Designing a helical minibinder against a JAB domain-containing protein

The chosen site on this JAB domain-containing protein posed a problem of mixed chemistry. Leucine, isoleucine and valine side chains lay among amides, charges and exposed loop backbone, so a binder had to cover greasy surface without depriving the polar groups of partners. All structures and binding outcomes described here were computed, not measured.

Target sequence: MNHELAWVWKWDKLEVELNVSSTVADFFNEYRQKKGEHERGGQLFVDVNSEDGLWLSEATSPHKDDFAGPTWLHLDPKRCKKEILTANQQGLILVGYWHTHPESIPSLSPQDISSFRKFSLKNVEYLSCPLAVIVGNGQNADSIRAWSLQSNDFILGSIIKNNFNK

Starting binder, 74 residues: SLKEEIEKSLKVFAKQIEQYKKKGIKMKVKAKIVLGRLKKLLKEAEDSDDDSDDMKKLINSLKTQIKKAKKILS

Co-folded model of the target and the binder:
């Protein structure tokens, strides 16, 4: 699969860079949460077939069986399991989760920490640092923020090589 | 079924492990990611109630691919 670069997330402590595909960046733009809307989210997958770096290449859509309010989200376990199995058959592997915030530049709340930790411990075993993404209600890449969970700490990633919506 | 799902995934990952062996050093991060997923699949197979000979063969195939992935990372 050929990927077009939107930006790169880098975490200084991980010595790993994660390329964000334009497909995933466009996907996040589609689902930005407006004031008064419920939180939504899904799962994130990397492409292990690519030859040119590590790519965040797929994000899954909000699902009708999820439960959500303006500031909280519970992903349906059945859809999550099906998504992981389908993705694995295509050479895609779960690395994390995404959800939305209605503010432009999102921050990681205690409730977000609890939610991301719960999902990460259940299904993600191969990265030392599972990925947590919050999609804010902005227009640029800096409104979409990624934390890597390292032991008990969430480490905010830096954006480099940004080719997306200036 | 669980067995069929694991077989399909293992076929994909076994092919990728052979590519990683061929390409070497740039593939270690991906090999680590695939290794983690193979370990999860192995645990699911071992924790199932399926005692069939086909499942036992699949468990052995998973163990073989885990060993290959670990060698790439060593």

At the start, the binder's first helix ran across target L85, N88 and Q89 and reached the loop holding V48 and N49. From its second helix, I33 rested on target V46, V48, L54, I93 and L127. A script chose the substitutions, and each variant was built on and compared with the best design so far, called the template. Substitutions always refer to the binder.

With E44W, in the second helix, the modelled interface improved greatly. The glutamate had made no steady contact, whereas the tryptophan lay against target K81, I84 and L85. Its broad ring probably covered both the hydrophobic side chains and the aliphatic stem of the lysine. Binder R37 and K40 each gave up a hydrogen bond, but S9 gained contact with target N88 and V29 with target V16. This variant became the template.

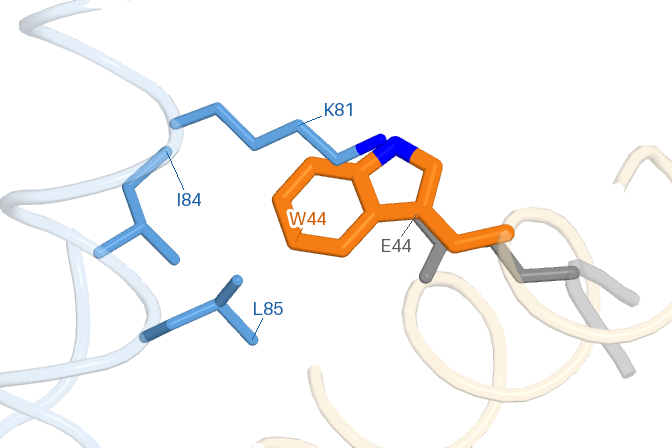
E44W beside target K81, I84 and L85, with the old side chain gray, the new one orange and target residues blue. In every panel, a dashed line is a polar contact in that particular model; some don't hold up in repeat predictions, and the text doesn't count them.

The combination of V34A, R37H and L41M, also in the second helix, was predicted to bind far worse. In the template, V34 had touched target V48 and I93, R37 had touched N88 and I93, and L41 had grazed L85 and N88. The variant could not be placed reliably on the target. Lost hydrophobic contact at position 34 was one possible cause, but the three effects could not be separated.

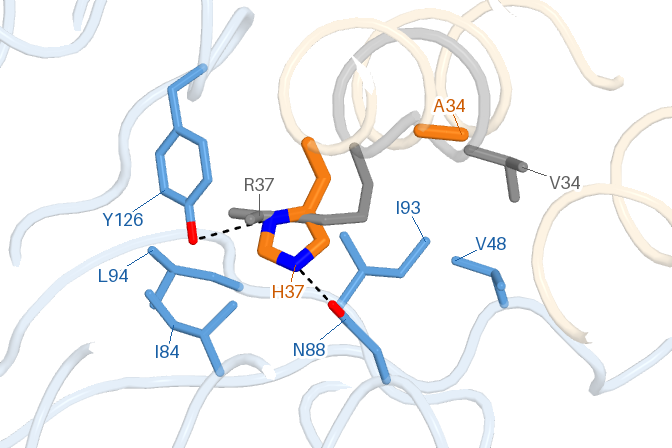
R37H and V34A with target V48, I84, N88 and I93.

I6Y, in the first helix, made predicted binding much weaker. The isoleucine had only brushed target L85, while the tyrosine packed against it and hydrogen-bonded to K81. Binder S9 lost its contact with target N88. The larger ring may have shifted the helix, although the contacts did not account for so large a loss.

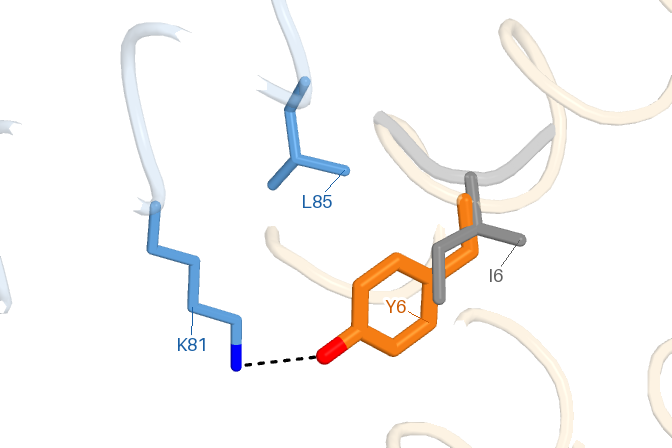
I6Y with target K81 and L85.

Predicted affinity decreased sharply with the neighboring substitution E5Y. The glutamate had rested on target L85. The tyrosine touched L85 and Q89 and hydrogen-bonded to N88 and the L85 backbone. Contacts shifted elsewhere too: binder S9 traded target N88 for Q89, while V12 left target Q89 and V29 left target V16. The new bonds may have come at the cost of the overall fit, or the negative charge may have been missed.

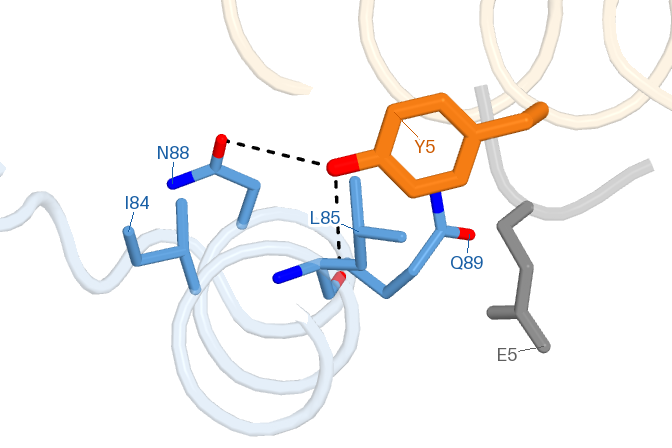
E5Y with target I84, L85, N88 and Q89.

When E5Y was paired with I6F, the modelled interface deteriorated severely. Both original residues had faced target L85, and with aromatic rings in their place no dependable binding arrangement emerged. E5Y had already been costly alone, so the contribution of the phenylalanine remained unknown.

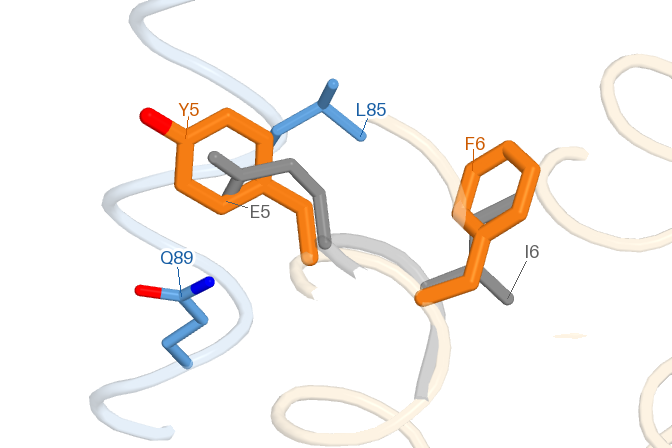
E5Y and I6F with target L85 and Q89.

A variant carrying L2M, K30Y and L41I was predicted to bind much worse. Y30 kept the lysine's contact with target V48 and its hydrogen bonds to the S50 and G53 backbone, and added packing on S50 and L54. However, M2 lost the leucine's hold on target L85, I41 only grazed N88, and binder I33 and V34 lost contact with target L54 and V48, respectively. Disturbed hydrophobic packing may have outweighed the gains, though no single substitution could be blamed.

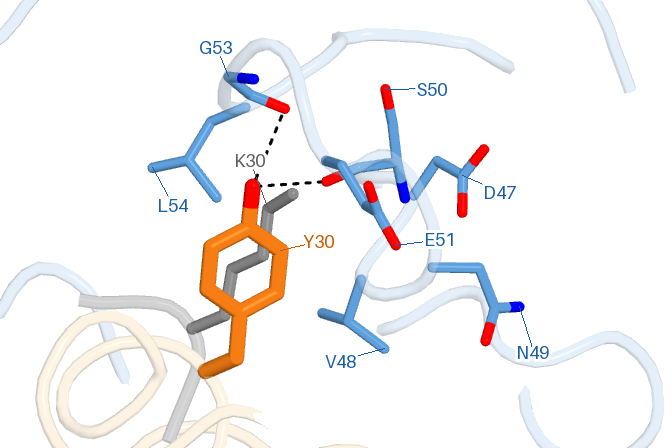
K30Y with the target loop around V48, S50, G53 and L54.

Y20F, G36D and L41F together gave far weaker predicted binding. F20 touched target V48 but lacked the hydroxyl that had bonded to its backbone. D36 hydrogen-bonded to target S128, where the glycine had merely skimmed Y126, and F41 packed more fully on L85 and N88 than the leucine had. Meanwhile binder W44 lost target I84, V34 lost V48 and K40 lost Y126. The added bulk may have displaced the second helix.

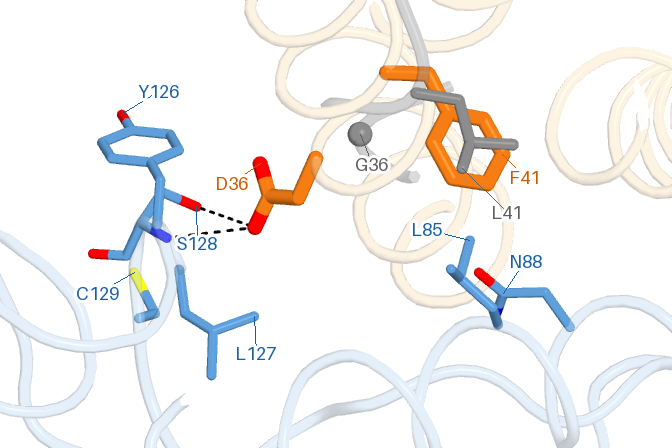
G36D and L41F with target L85, N88, Y126 and S128.

M27H, in the loop between the first two helices, left predicted affinity essentially unchanged. Neither side chain held a steady contact with the target, which probably explained the tolerance. Binder K30 picked up target L54 without evident benefit, and the template kept its methionine.

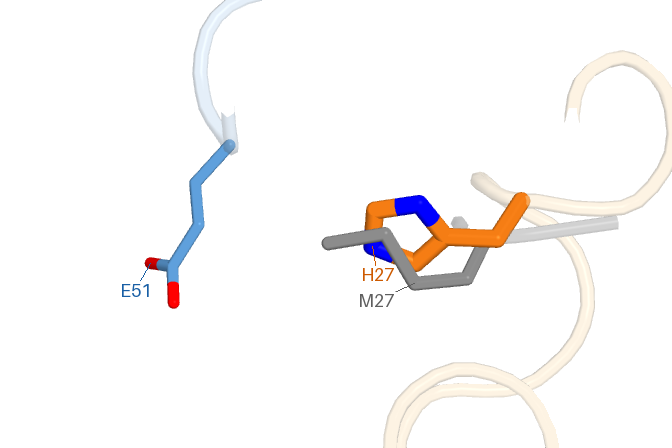
M27H with target E51.

S9D, in the first helix, caused a large decrease in predicted affinity. The serine had touched target N88. The aspartate touched L85 as well, and hydrogen-bonded to N88 and the Q89 backbone. A carboxylate is costly to strip of water, and these neutral partners may have repaid too little of that cost.

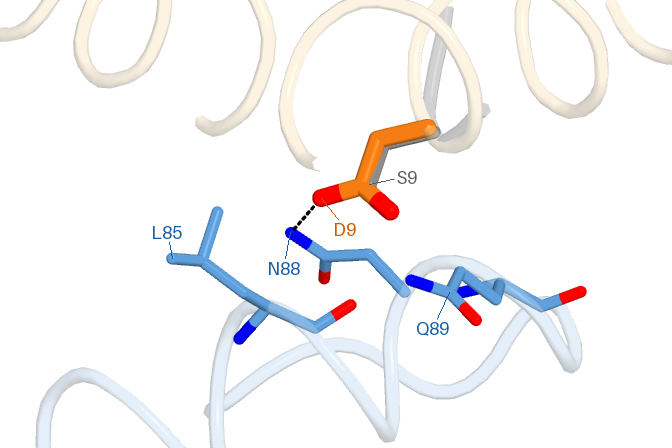
S9D with target L85, N88 and Q89.

With E5Q, F13Q and K40R, predicted binding was much weaker. The original residues had contacted target L85 (from E5), N88 and I93 (from F13) and Y126 (from K40), but the variant's position on the target was too uncertain to read new contacts. Replacing the phenylalanine over I93 with a polar amide was a plausible cause, as was neutralizing E5, but neither was tested alone.

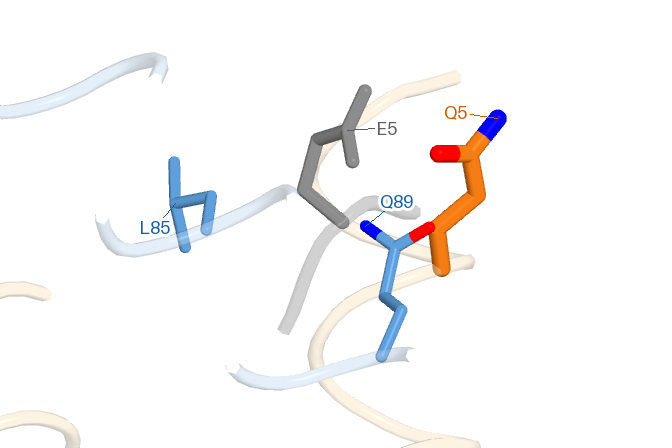
E5Q with target L85 and Q89, the variant laid onto the earlier design's pose.

The pair S9I and K40R was predicted to bind better. Isoleucine extended the serine's contact with target N88 to L85 and Q89, while R40 lay on target Y126 as the lysine had. Nonpolar packing at position 9, free of the aspartate's charge, was a likely source of the gain, although the arginine could have contributed. Both substitutions entered the template.

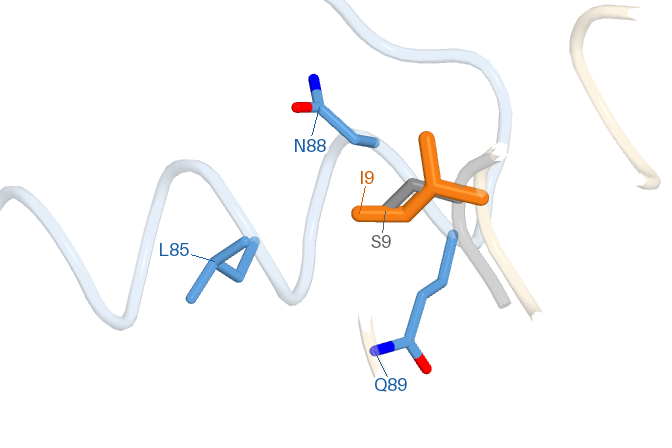
S9I with target L85, N88 and Q89.

Predicted affinity decreased when I9A was combined with K32D. The alanine kept none of the isoleucine's steady contacts, and binder L2, K8 and F13 lost target L85, Q89 and N88, respectively, suggesting a looser first helix. Position 32, in the second helix, hardly reached target S128 with either side chain, but its charge reversal could still have mattered.

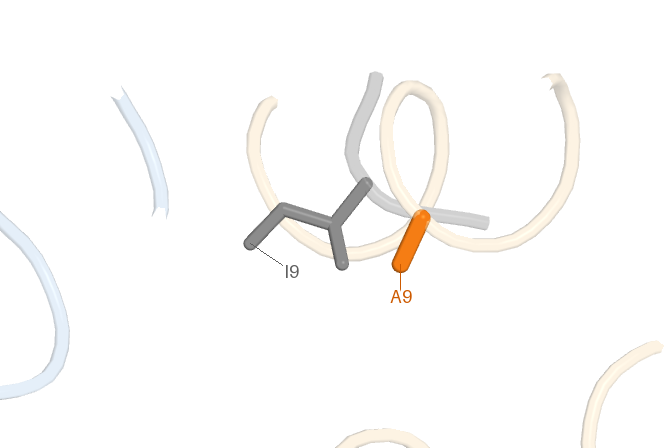
I9A, with the old binder laid onto the new pose and no target residue close enough to be drawn.

E5K with I9T made the modelled interface deteriorate badly, and no credible bound arrangement was found. The template's glutamate had touched target L85 and its isoleucine L85, N88 and Q89. Threonine brought a polar group to that patch, and the lysine put positive charge near a target helix that already carried K81 and K82. Either could have been responsible.

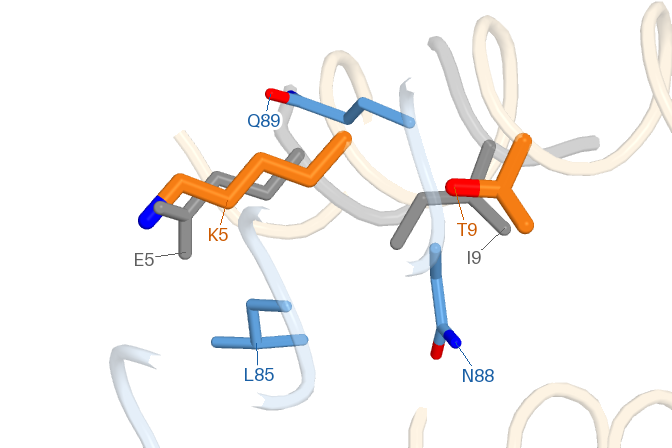
I9T and E5K with target L85, N88 and Q89.

The variant with I9A, Q16R and R37A was predicted to bind better. This time A9 touched target N88 and Q89, giving up only L85. R16 preserved the glutamine's packing and hydrogen bond with target N49, and A37 kept I93 while releasing N88. Binder R40 gained contact with target I84 and a hydrogen bond to N123, though K30 lost its packing on target V48 and L54. Removing the long arginine at position 37 may have let the helices settle closer, which would explain why A9 now reached the target. No substitution was isolated, and all three passed into the template.

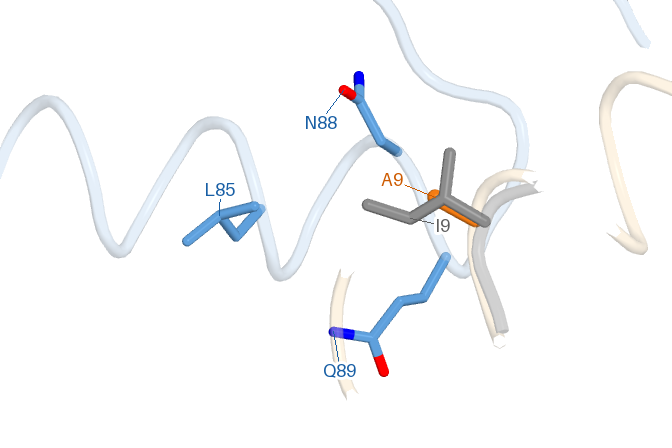
I9A with target L85, N88 and Q89.

K8H, A9D and A37Y together weakened predicted binding greatly. H8 touched target Q89 as the lysine had, but D9 only skimmed L85, N88 and Q89, in place of the alanine's packing. Y37 spread from target I93 onto I84 and N88, while binder L2 lost target L85 and V34 lost V48. The result agreed with the earlier penalty for aspartate at position 9, though crowding by the tyrosine was also possible.

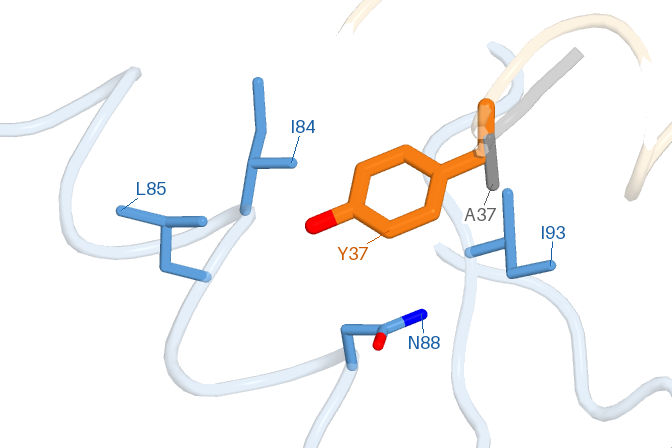
A37Y with target I84, L85, N88 and I93.

After V12T, in the first helix, predicted binding was about the same. The valine had lightly touched target N49, N88, Q89 and G91, and the similarly sized threonine hydrogen-bonded to the Q89 backbone. That bond perhaps only replaced one to water. The template kept its valine.

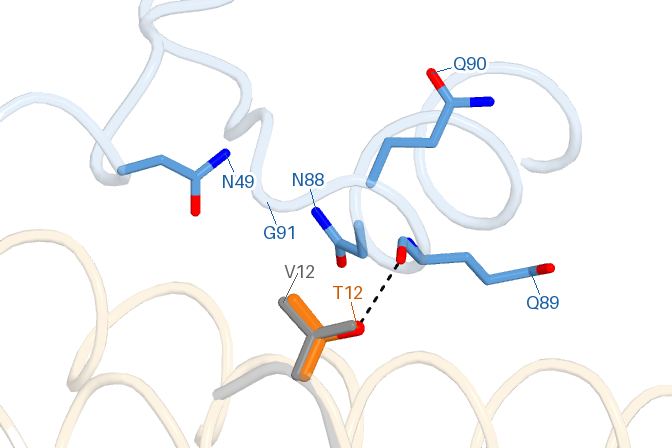
V12T with target N49, N88, Q89 and G91.

The best design overall was therefore the template carrying S9A, Q16R, R37A, K40R and E44W. It had a confidently modelled interface and was predicted to bind far better than the starting binder.

Final binder: SLKEEIEKALKVFAKRIEQYKKKGIKMKVKAKIVLGALKRLLKWAEDSDDDSDDMKKLINSLKTQIKKAKKILS

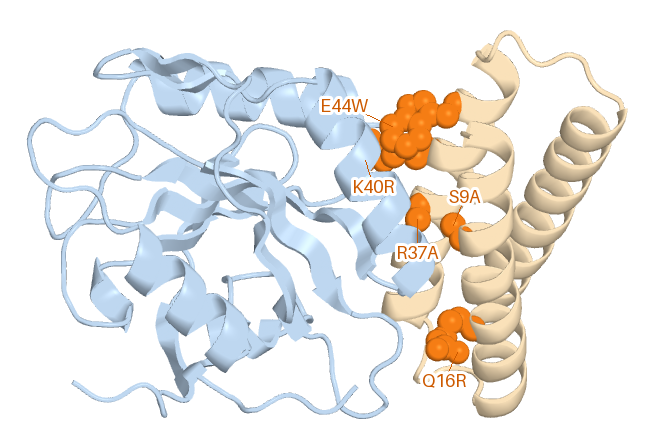
The final complex, with the target pale blue, the binder pale orange and side chains that differ from the start shown as orange spheres.

For this target, the predictions favored nonpolar cover for two patches. Binder W44 over target K81, I84 and L85 gave the only gain traced to a single substitution, and L2 also rested on L85. Binder F13, I33, V34 and A37 gathered around target I93, with I33 and V34 extending to V46, L54 and V48. Position 9 did best with alanine or isoleucine, depending on the accompanying residues. Polar contacts bordered these patches: binder E5 formed a salt bridge with target K82, R16 bonded to N49, Y20 and K30 bonded to loop backbone, and R40 bonded to N123 while lying on I84 and Y126.

The predictions argued against aspartate at position 9 and tyrosine at positions 5 or 6. Every variant that replaced E5 or L41 fared much worse, as did the one that replaced F13, although most of this evidence came from combined substitutions. Extra hydrogen bonds alone were a poor guide, and the models favored added contact where the existing hydrophobic packing largely survived.